# A minibinder for elongation factor 1-beta

The starting design is a helical, 64-residue minibinder that lays its third helix across the beta strands of its target, elongation factor 1-beta from the TACK group.

Target sequence: MGKVLVLVRLLPEDVETTPETLLERVKEKLPEIYEVLRHQAEPIAFGLQALRMIIAMPEEYIGGTNELEEILSQVQGVSQVDVLNVSRAL

Starting design: SEEEFIKEVIREYLEQGGDIDEDELQDILMEEGEKVYGFKTEEERREFQDAAWVNVTEVELEQN

Here is the predicted structure of the unmutated complex.
Amino acid sequence: MGKVLVLVRLLPEDVETTPETLLERVKEKLPEIYEVLRHQAEPIAFGLQALRMIIAMPEEYIGGTNELEEILSQVQGVSQVDVLNVSRAL
Amino acid sequence: SEEEFIKEVIREYLEQGGDIDEDELQDILMEEGEKVYGFKTEEERREFQDAAWVNVTEVELEQN
């Protein structure tokens, strides 16, 4: 009780931007209240790979995922942010 | 719902009392989900897989 897990997918802007690079930039930019728990690469097409992440955030955070999405969209090399799943404790 | 189904399967797994193996639990969830839902499209399978992955991750988070 106290954490919400958010599954996000980051699409890169070009083939030179790798999931590993995106993950490093995400970890540098994310405020301390967010924690990347899991990640995996997702092949899309023609050498492009998306970064999928499960990120923990405080349950009491009023803004929901909107602030997280904004932060991630500002990471260098990210062309699109998709929120694929949100899990809350019952 | 799929989320409630996933949580129920996880709860039963945890009641067995053994060491938790996240890869095994993920596999169990996908096997049980296939039996119940029959995933007719890759989109349906992926959505369930994603929900399962998040819930399995939550189990590990609670351990720490």
């Amino acid at each position: 009780m106290g954490k919400v897990l958010v599954l996000v997918r980051l699409l890169p802007e070009d083939v030179e931007t790798t999931p590993e690079t995106l993950l490093e930039r995400v970890k540098e930019k994310l405020p301390e209240i967010y924690e990347v728990l899991r990640h995996q690469a997702e092949p899309i097409a023609f050498g492009l790979q998306a970064l999928r992440m499960i990120i923990a955030m405080p349950e009491e955070y009023i803004g929901g995922t909107n602030e997280l999405e904004e932060i991630l969209s500002q990471v260098q090399g990210v062309s699109q942010v998709d929120v694929l799943n949100v899990s809350r404790a019952l | 719902s799929e989320e409630e189904f996933i949580k129920e399967v996880i709860r039963e797994y945890l009641e067995q009392g053994g060491d938790i193996d996240e890869d095994e639990l993920q596999d169990i969830l996908m096997e049980e989900g296939e039996k119940v839902y029959g995933f007719k499209t890759e989109e349906e399978r992926r959505e369930f897989q994603d929900a399962a992955w998040v819930n399995v991750t939550e189990v590990e988070l609670e351990q720490n």

The binder's Trp53, Val54 and Thr57 cover a patch around the target's Leu5, Leu7 and Ile54. Salt bridges join binder Glu22 and Glu60 to target Arg38, binder Asp50 to target Arg52, and binder Arg46 to target Glu42.

All structures, and all effects on binding, are computed rather than measured. Each trial mutates the baseline, the best binder so far, and only a higher-ranking variant replaces it.

## The third helix and its surroundings

Trial 1. What happens on mutating glutamate 3 to serine, aspartate 50 to valine and tryptophan 53 to glutamate?

Result: The variant ranks far lower. It has no reliable pose, so its contacts are unknown. In the baseline, Glu3 hydrogen-bonds to target Ser87, Asp50 pairs with target Arg52, and Trp53 spreads across the strands. Replacing that ring with a charge is plausibly costly, but the three effects cannot be separated.

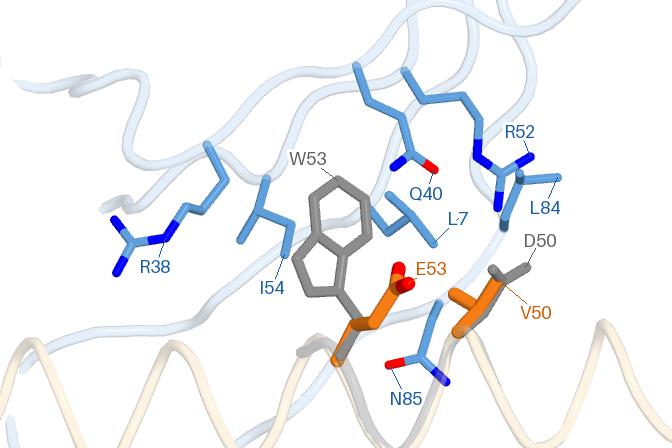
Tryptophan 53 to glutamate and aspartate 50 to valine, overlaid on the baseline pose, with old side chains gray, new ones orange, and target residues including Leu7, Arg52 and Ile54 blue. In every panel, a dashed line is a polar contact in that particular model; the text counts only contacts that most of the models share.

Trial 2. What about aspartate 50 to glutamine with glutamate 58 to threonine?

Result: The pair is predicted to impair binding. The binder's placement becomes uncertain. Glu58 only grazes the target in the baseline, so the likelier cause is that neutral Gln50 cannot form the salt bridge to target Arg52.

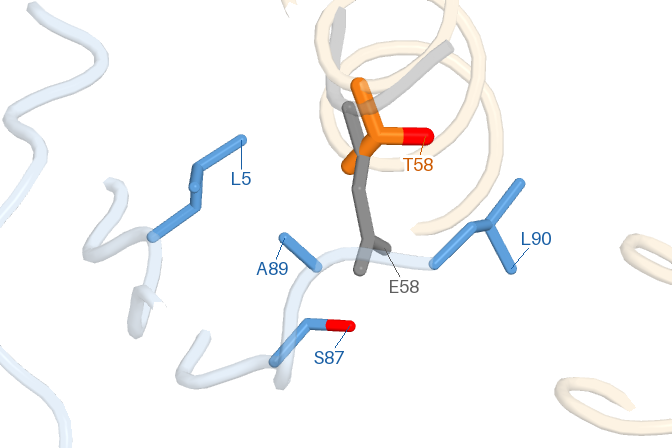
Glutamate 58 to threonine, near target Leu5, Ser87 and Ala89.

Trial 3. How do arginine 46 to lysine and glutamate 60 to asparagine fare?

Result: They are predicted to be harmless, and the baseline stays. Lys46 keeps the salt bridge to target Glu42, though close to the like charges of target Arg9 and Arg52. Asn60 gives up the bridge to target Arg38, suggesting that this pairing is dispensable.

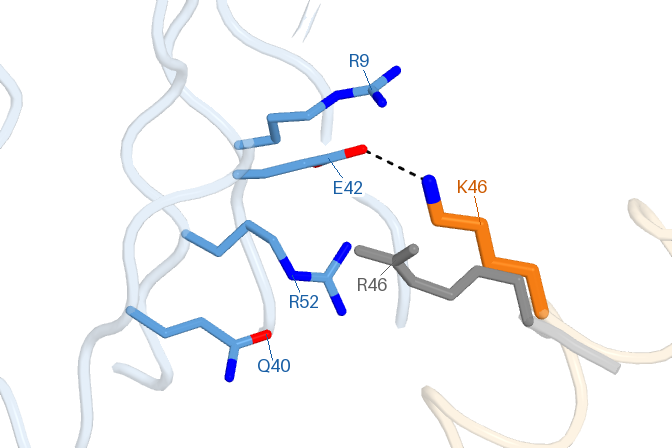
Arginine 46 to lysine, with target Arg9, Glu42 and Arg52.

Trial 4. What does glutamate 58 to methionine do?

Result: It is predicted to improve binding and joins the baseline. Where glutamate hardly reaches the surface, methionine rests against target Leu5, Arg88 and Ala89, probably extending the hydrophobic interface with its flexible, nonpolar chain. Hydrogen bonds also appear from binder Lys7 to the backbone of target Arg88, and from binder Asn55 to target Ser87.

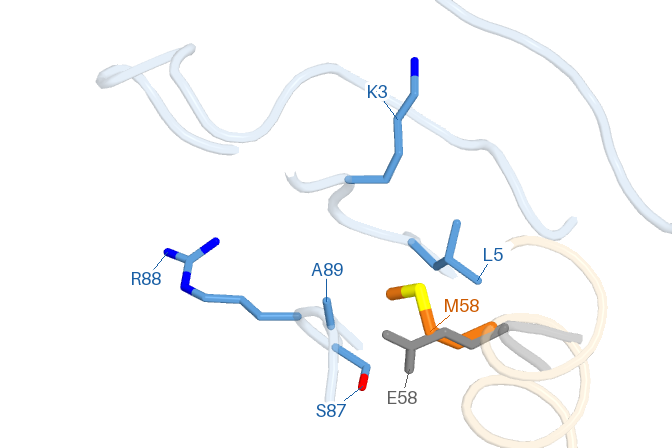
Glutamate 58 to methionine, beside target Leu5, Arg88 and Ala89.

Trial 5. One turn along, what follows from leucine 61 to glutamine?

Result: The rank is about the same, so Leu61 stays. Leucine lies against target Lys3 and glutamine against target Leu37, apparently an even exchange at the edge of the site.

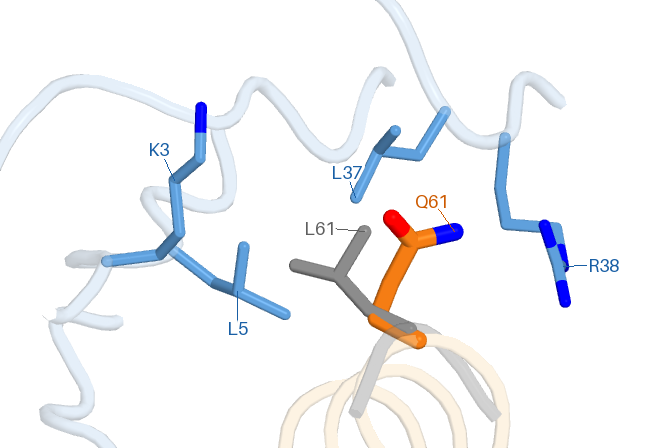
Leucine 61 to glutamine, with target Lys3 and Leu37.

## The first helix and the central patch

Trial 6. What is the effect of lysine 7 to arginine?

Result: It is predicted to be harmless but is not kept. Both long, basic side chains touch target Leu90 and hydrogen-bond to the backbone of target Arg88. Target Ser87 gains a bond from Arg7 and contact with binder Met58, but loses its bond to binder Asn55, so the changes may cancel.

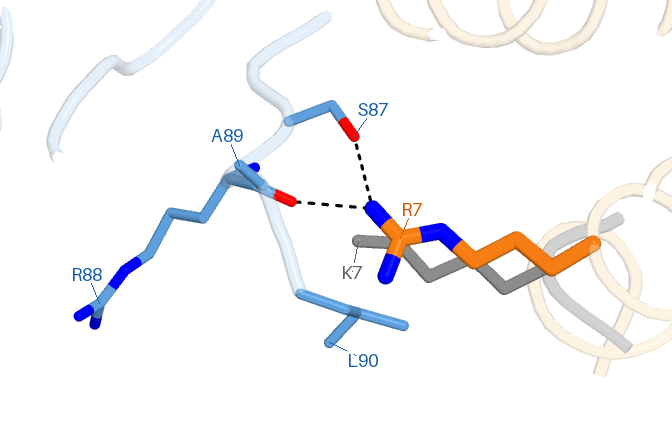
Lysine 7 to arginine, near target Ser87, Arg88 and Leu90.

Trial 7. How does the design respond to tryptophan 53 to phenylalanine?

Result: This mutation is predicted to impair binding severely. The smaller ring still meets target Arg38 and Ile54 but no longer reaches target Leu7 or Gln40, and binder Thr57 comes away from target Leu37. Being aromatic seems insufficient here: spanning the patch appears to take tryptophan's broad double ring.

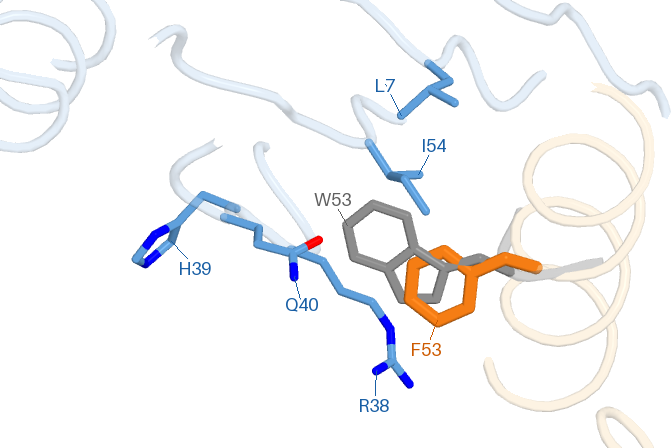
Tryptophan 53 to phenylalanine, among target Leu7, Arg38, Gln40 and Ile54.

Trial 8. What comes of glutamate 3 to tyrosine with arginine 46 to tyrosine?

Result: The variant ranks lower. Neither tyrosine settles on the target. The hydrogen bonds from binder positions 3, 7 and 55 to target Ser87 and Arg88 disappear, which may outweigh any relief from removing a positive charge near target Arg52.

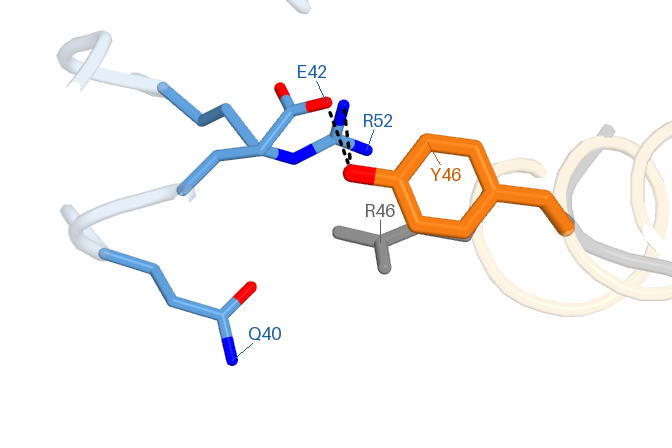
Arginine 46 to tyrosine, with target Gln40, Glu42 and Arg52.

Trial 9. What about combining lysine 7 to arginine, asparagine 55 to glutamine and threonine 57 to isoleucine?

Result: The combination ranks higher, and all three mutations carry forward. Ile57 meets the same target residues as threonine (Leu5, Leu37, Arg38 and Ile54), Gln55 keeps the hydrogen bond to target Ser87, and position 7 loses its steady contacts. Binder Met58 gains contact with target Ser87, while binder Leu61 shifts from the target's Lys3 to its Leu5. Replacing threonine's hydroxyl with hydrocarbon should suit this greasy patch, although no trial isolates that mutation.

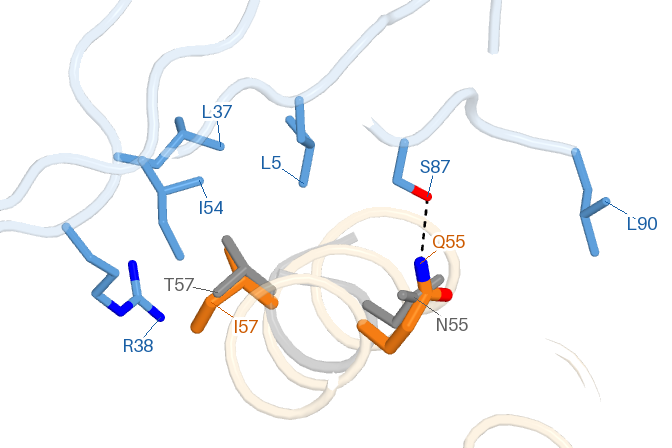
Threonine 57 to isoleucine and asparagine 55 to glutamine, with target Leu5, Leu37, Ile54 and Ser87.

Trial 10. How do glutamate 3 to isoleucine and valine 54 to alanine fare?

Result: Together they are predicted to be harmful. Valine nestles among target Leu5, Leu7, Ile54 and Asn85, whereas the shorter alanine only skims the surface. Binder positions 3 and 55 also lose their hydrogen bonds to target Ser87. Looser packing, lost bonds or both could be responsible.

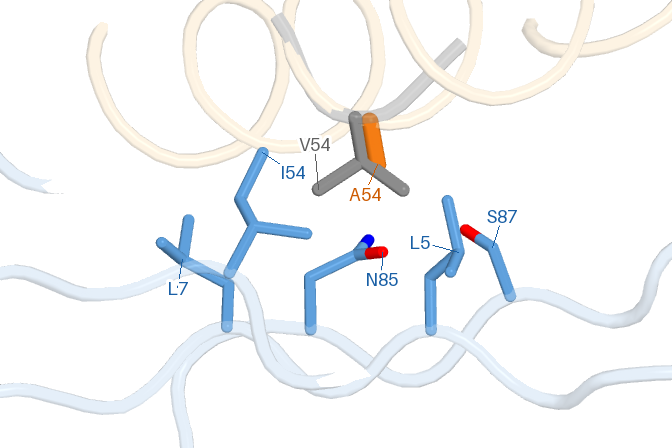
Valine 54 to alanine, among target Leu5, Leu7, Ile54 and Asn85.

## The rim of the interface

Trial 11. What does arginine 7 to tryptophan do?

Result: It ranks lower. Neither side chain has a lasting contact with the target, but binder Glu3 loses its hydrogen bond to target Ser87, which suggests an indirect effect.

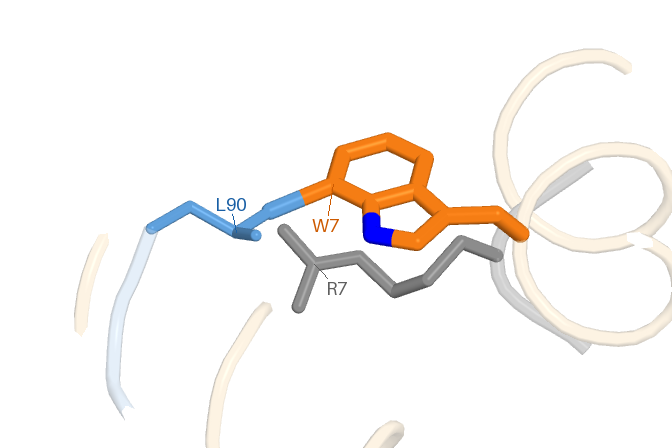
Arginine 7 to tryptophan, shown with target Leu90.

Trial 12. What happens with glutamate 22 to lysine, aspartate 50 to proline and glutamate 60 to methionine?

Result: The set is predicted to be very harmful. No dependable pose emerges. The mutations remove the acidic partners of target Arg38 and Arg52, lysine could repel the former, and proline tends to break helices. Any of these might contribute.

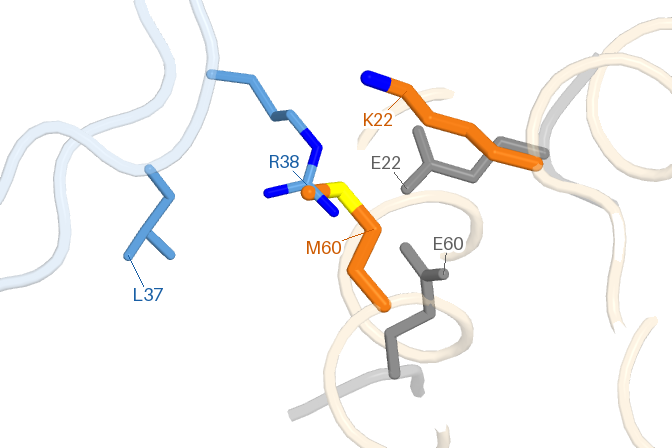
Glutamate 60 to methionine and glutamate 22 to lysine, overlaid on the baseline pose by target Leu37 and Arg38.

Trial 13. What is the effect of arginine 7 to glutamate?

Result: The charge reversal is predicted to impair binding. As with tryptophan, position 7 holds no steady contact and binder Glu3 loses its bond to target Ser87. Repulsion between glutamates a turn apart is possible, but would not explain tryptophan's similar effect.

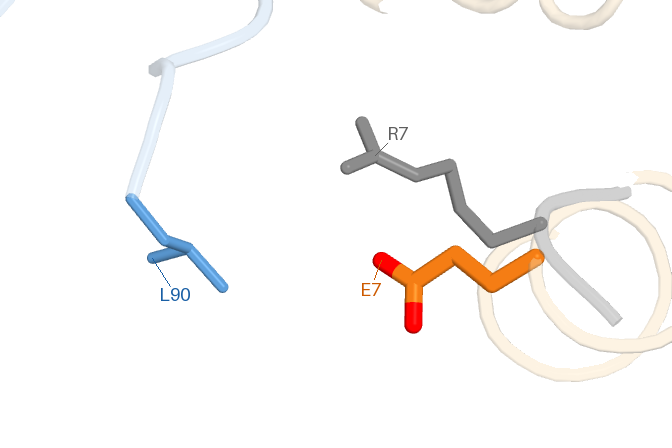
Arginine 7 to glutamate, shown with target Leu90.

Trial 14. What comes of glutamate 3 to lysine with valine 56 to isoleucine?

Result: The pair is predicted to be helpful and enters the baseline. Position 3 exchanges its hydrogen bond to target Ser87 for one to the backbone of target Arg88, where lysine's amino group can act as a donor. Position 56 has no persistent target contact either way, but might act within the binder, so the credit cannot be assigned.

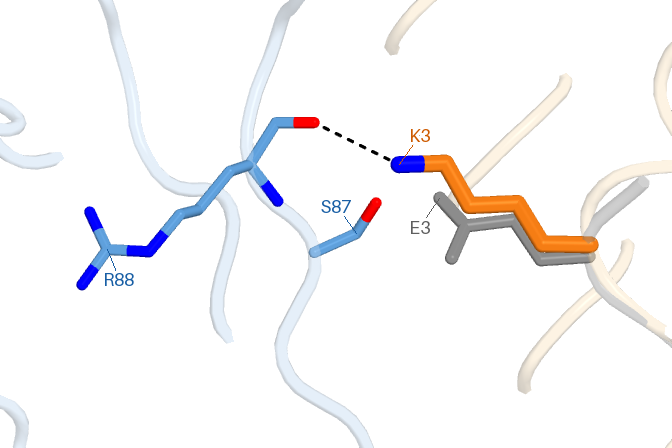
Glutamate 3 to lysine, beside target Ser87 and Arg88.

Trial 15. How does the design respond to lysine 40 to proline, leucine 61 to glutamine and glutamate 62 to alanine?

Result: Predicted binding is essentially unchanged, and the baseline stands. Position 40, in a loop, and position 62 do not engage the target before or after. Gln61 keeps contact with target Leu37 while losing target Leu5, again suggesting a tolerant position.

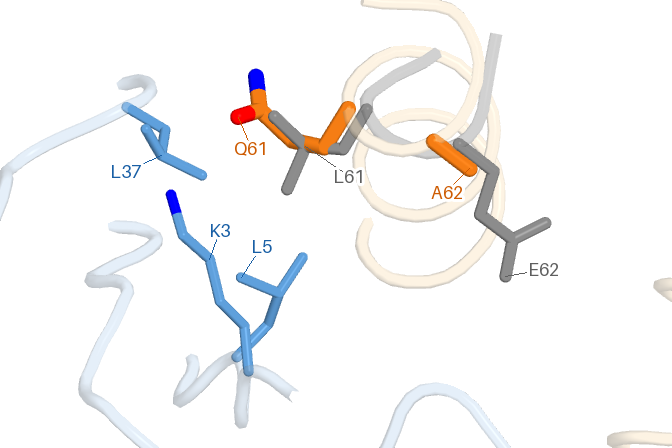
Leucine 61 to glutamine and glutamate 62 to alanine, with target Lys3, Leu5 and Leu37.

Trial 16. What follows from glutamate 22 to aspartate, alanine 51 to valine and glutamine 55 to phenylalanine?

Result: The variant ranks far lower. The shorter Asp22 loses the salt bridge to target Arg38, and Phe55 cannot keep the hydrogen bond to target Ser87. Position 51 only brushes target Asn85 in either form. Although binder Trp53 gains contact with target His39, binder Lys3 releases target Arg88 and binder Ile57 leaves target Leu5 and Leu37, suggesting a wider shift that cannot be traced to one mutation.

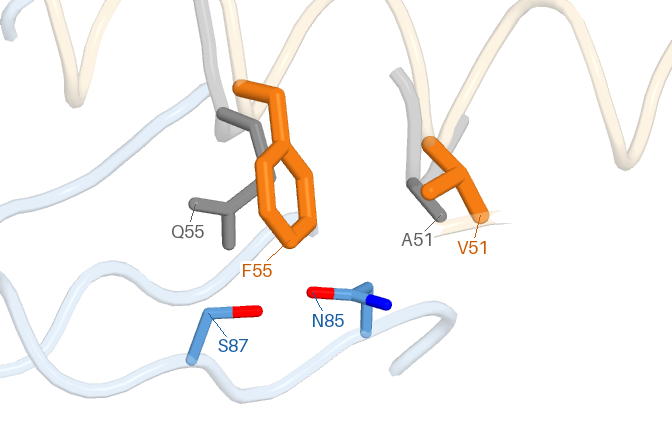
Glutamine 55 to phenylalanine and alanine 51 to valine, near target Asn85 and Ser87.

## The whole interface

The best design is the baseline set in trial 14, which ranks far higher than the start and has a confidently predicted interface. Its new residues are Lys3, Arg7, Gln55, Ile56, Ile57 and Met58.

Final design: SEKEFIREVIREYLEQGGDIDEDELQDILMEEGEKVYGFKTEEERREFQDAAWVQIIMVELEQN

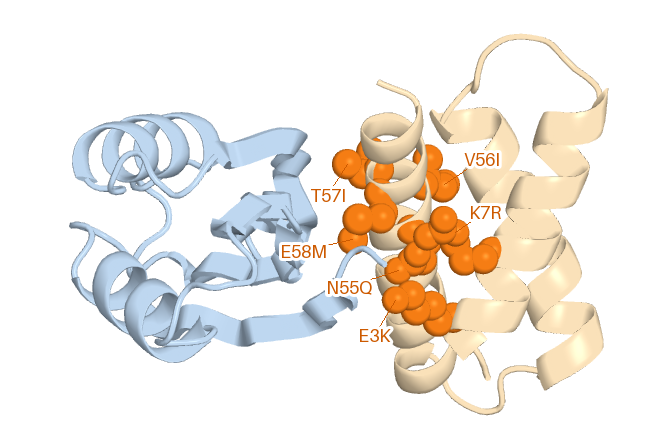
The final complex, with the target pale blue, the binder pale orange and the side chains that differ from the start as orange spheres.

The predictions favor a helix with a well-filled hydrophobic face over the target's Leu5, Leu7, Leu37 and Ile54. On the binder, single mutations support a broad tryptophan at 53 and a flexible, nonpolar methionine at 58. Combined mutations point to branched hydrophobic side chains at 54 and 57, while position 61 accepts leucine or glutamine.

Around that face, with less certainty, they favor binder Glu22 and Asp50 opposite the target's Arg38 and Arg52, and hydrogen-bonding side chains at binder positions 3 and 55 for the target's Ser87 and Arg88 backbone. Binder position 7 fares best as lysine or arginine.

The binder changes they disfavor are smaller side chains at 53 or 54, tryptophan or glutamate at 7, and combinations that remove Asp50 or Glu22 or put bulky hydrophobic groups at 3 or 55.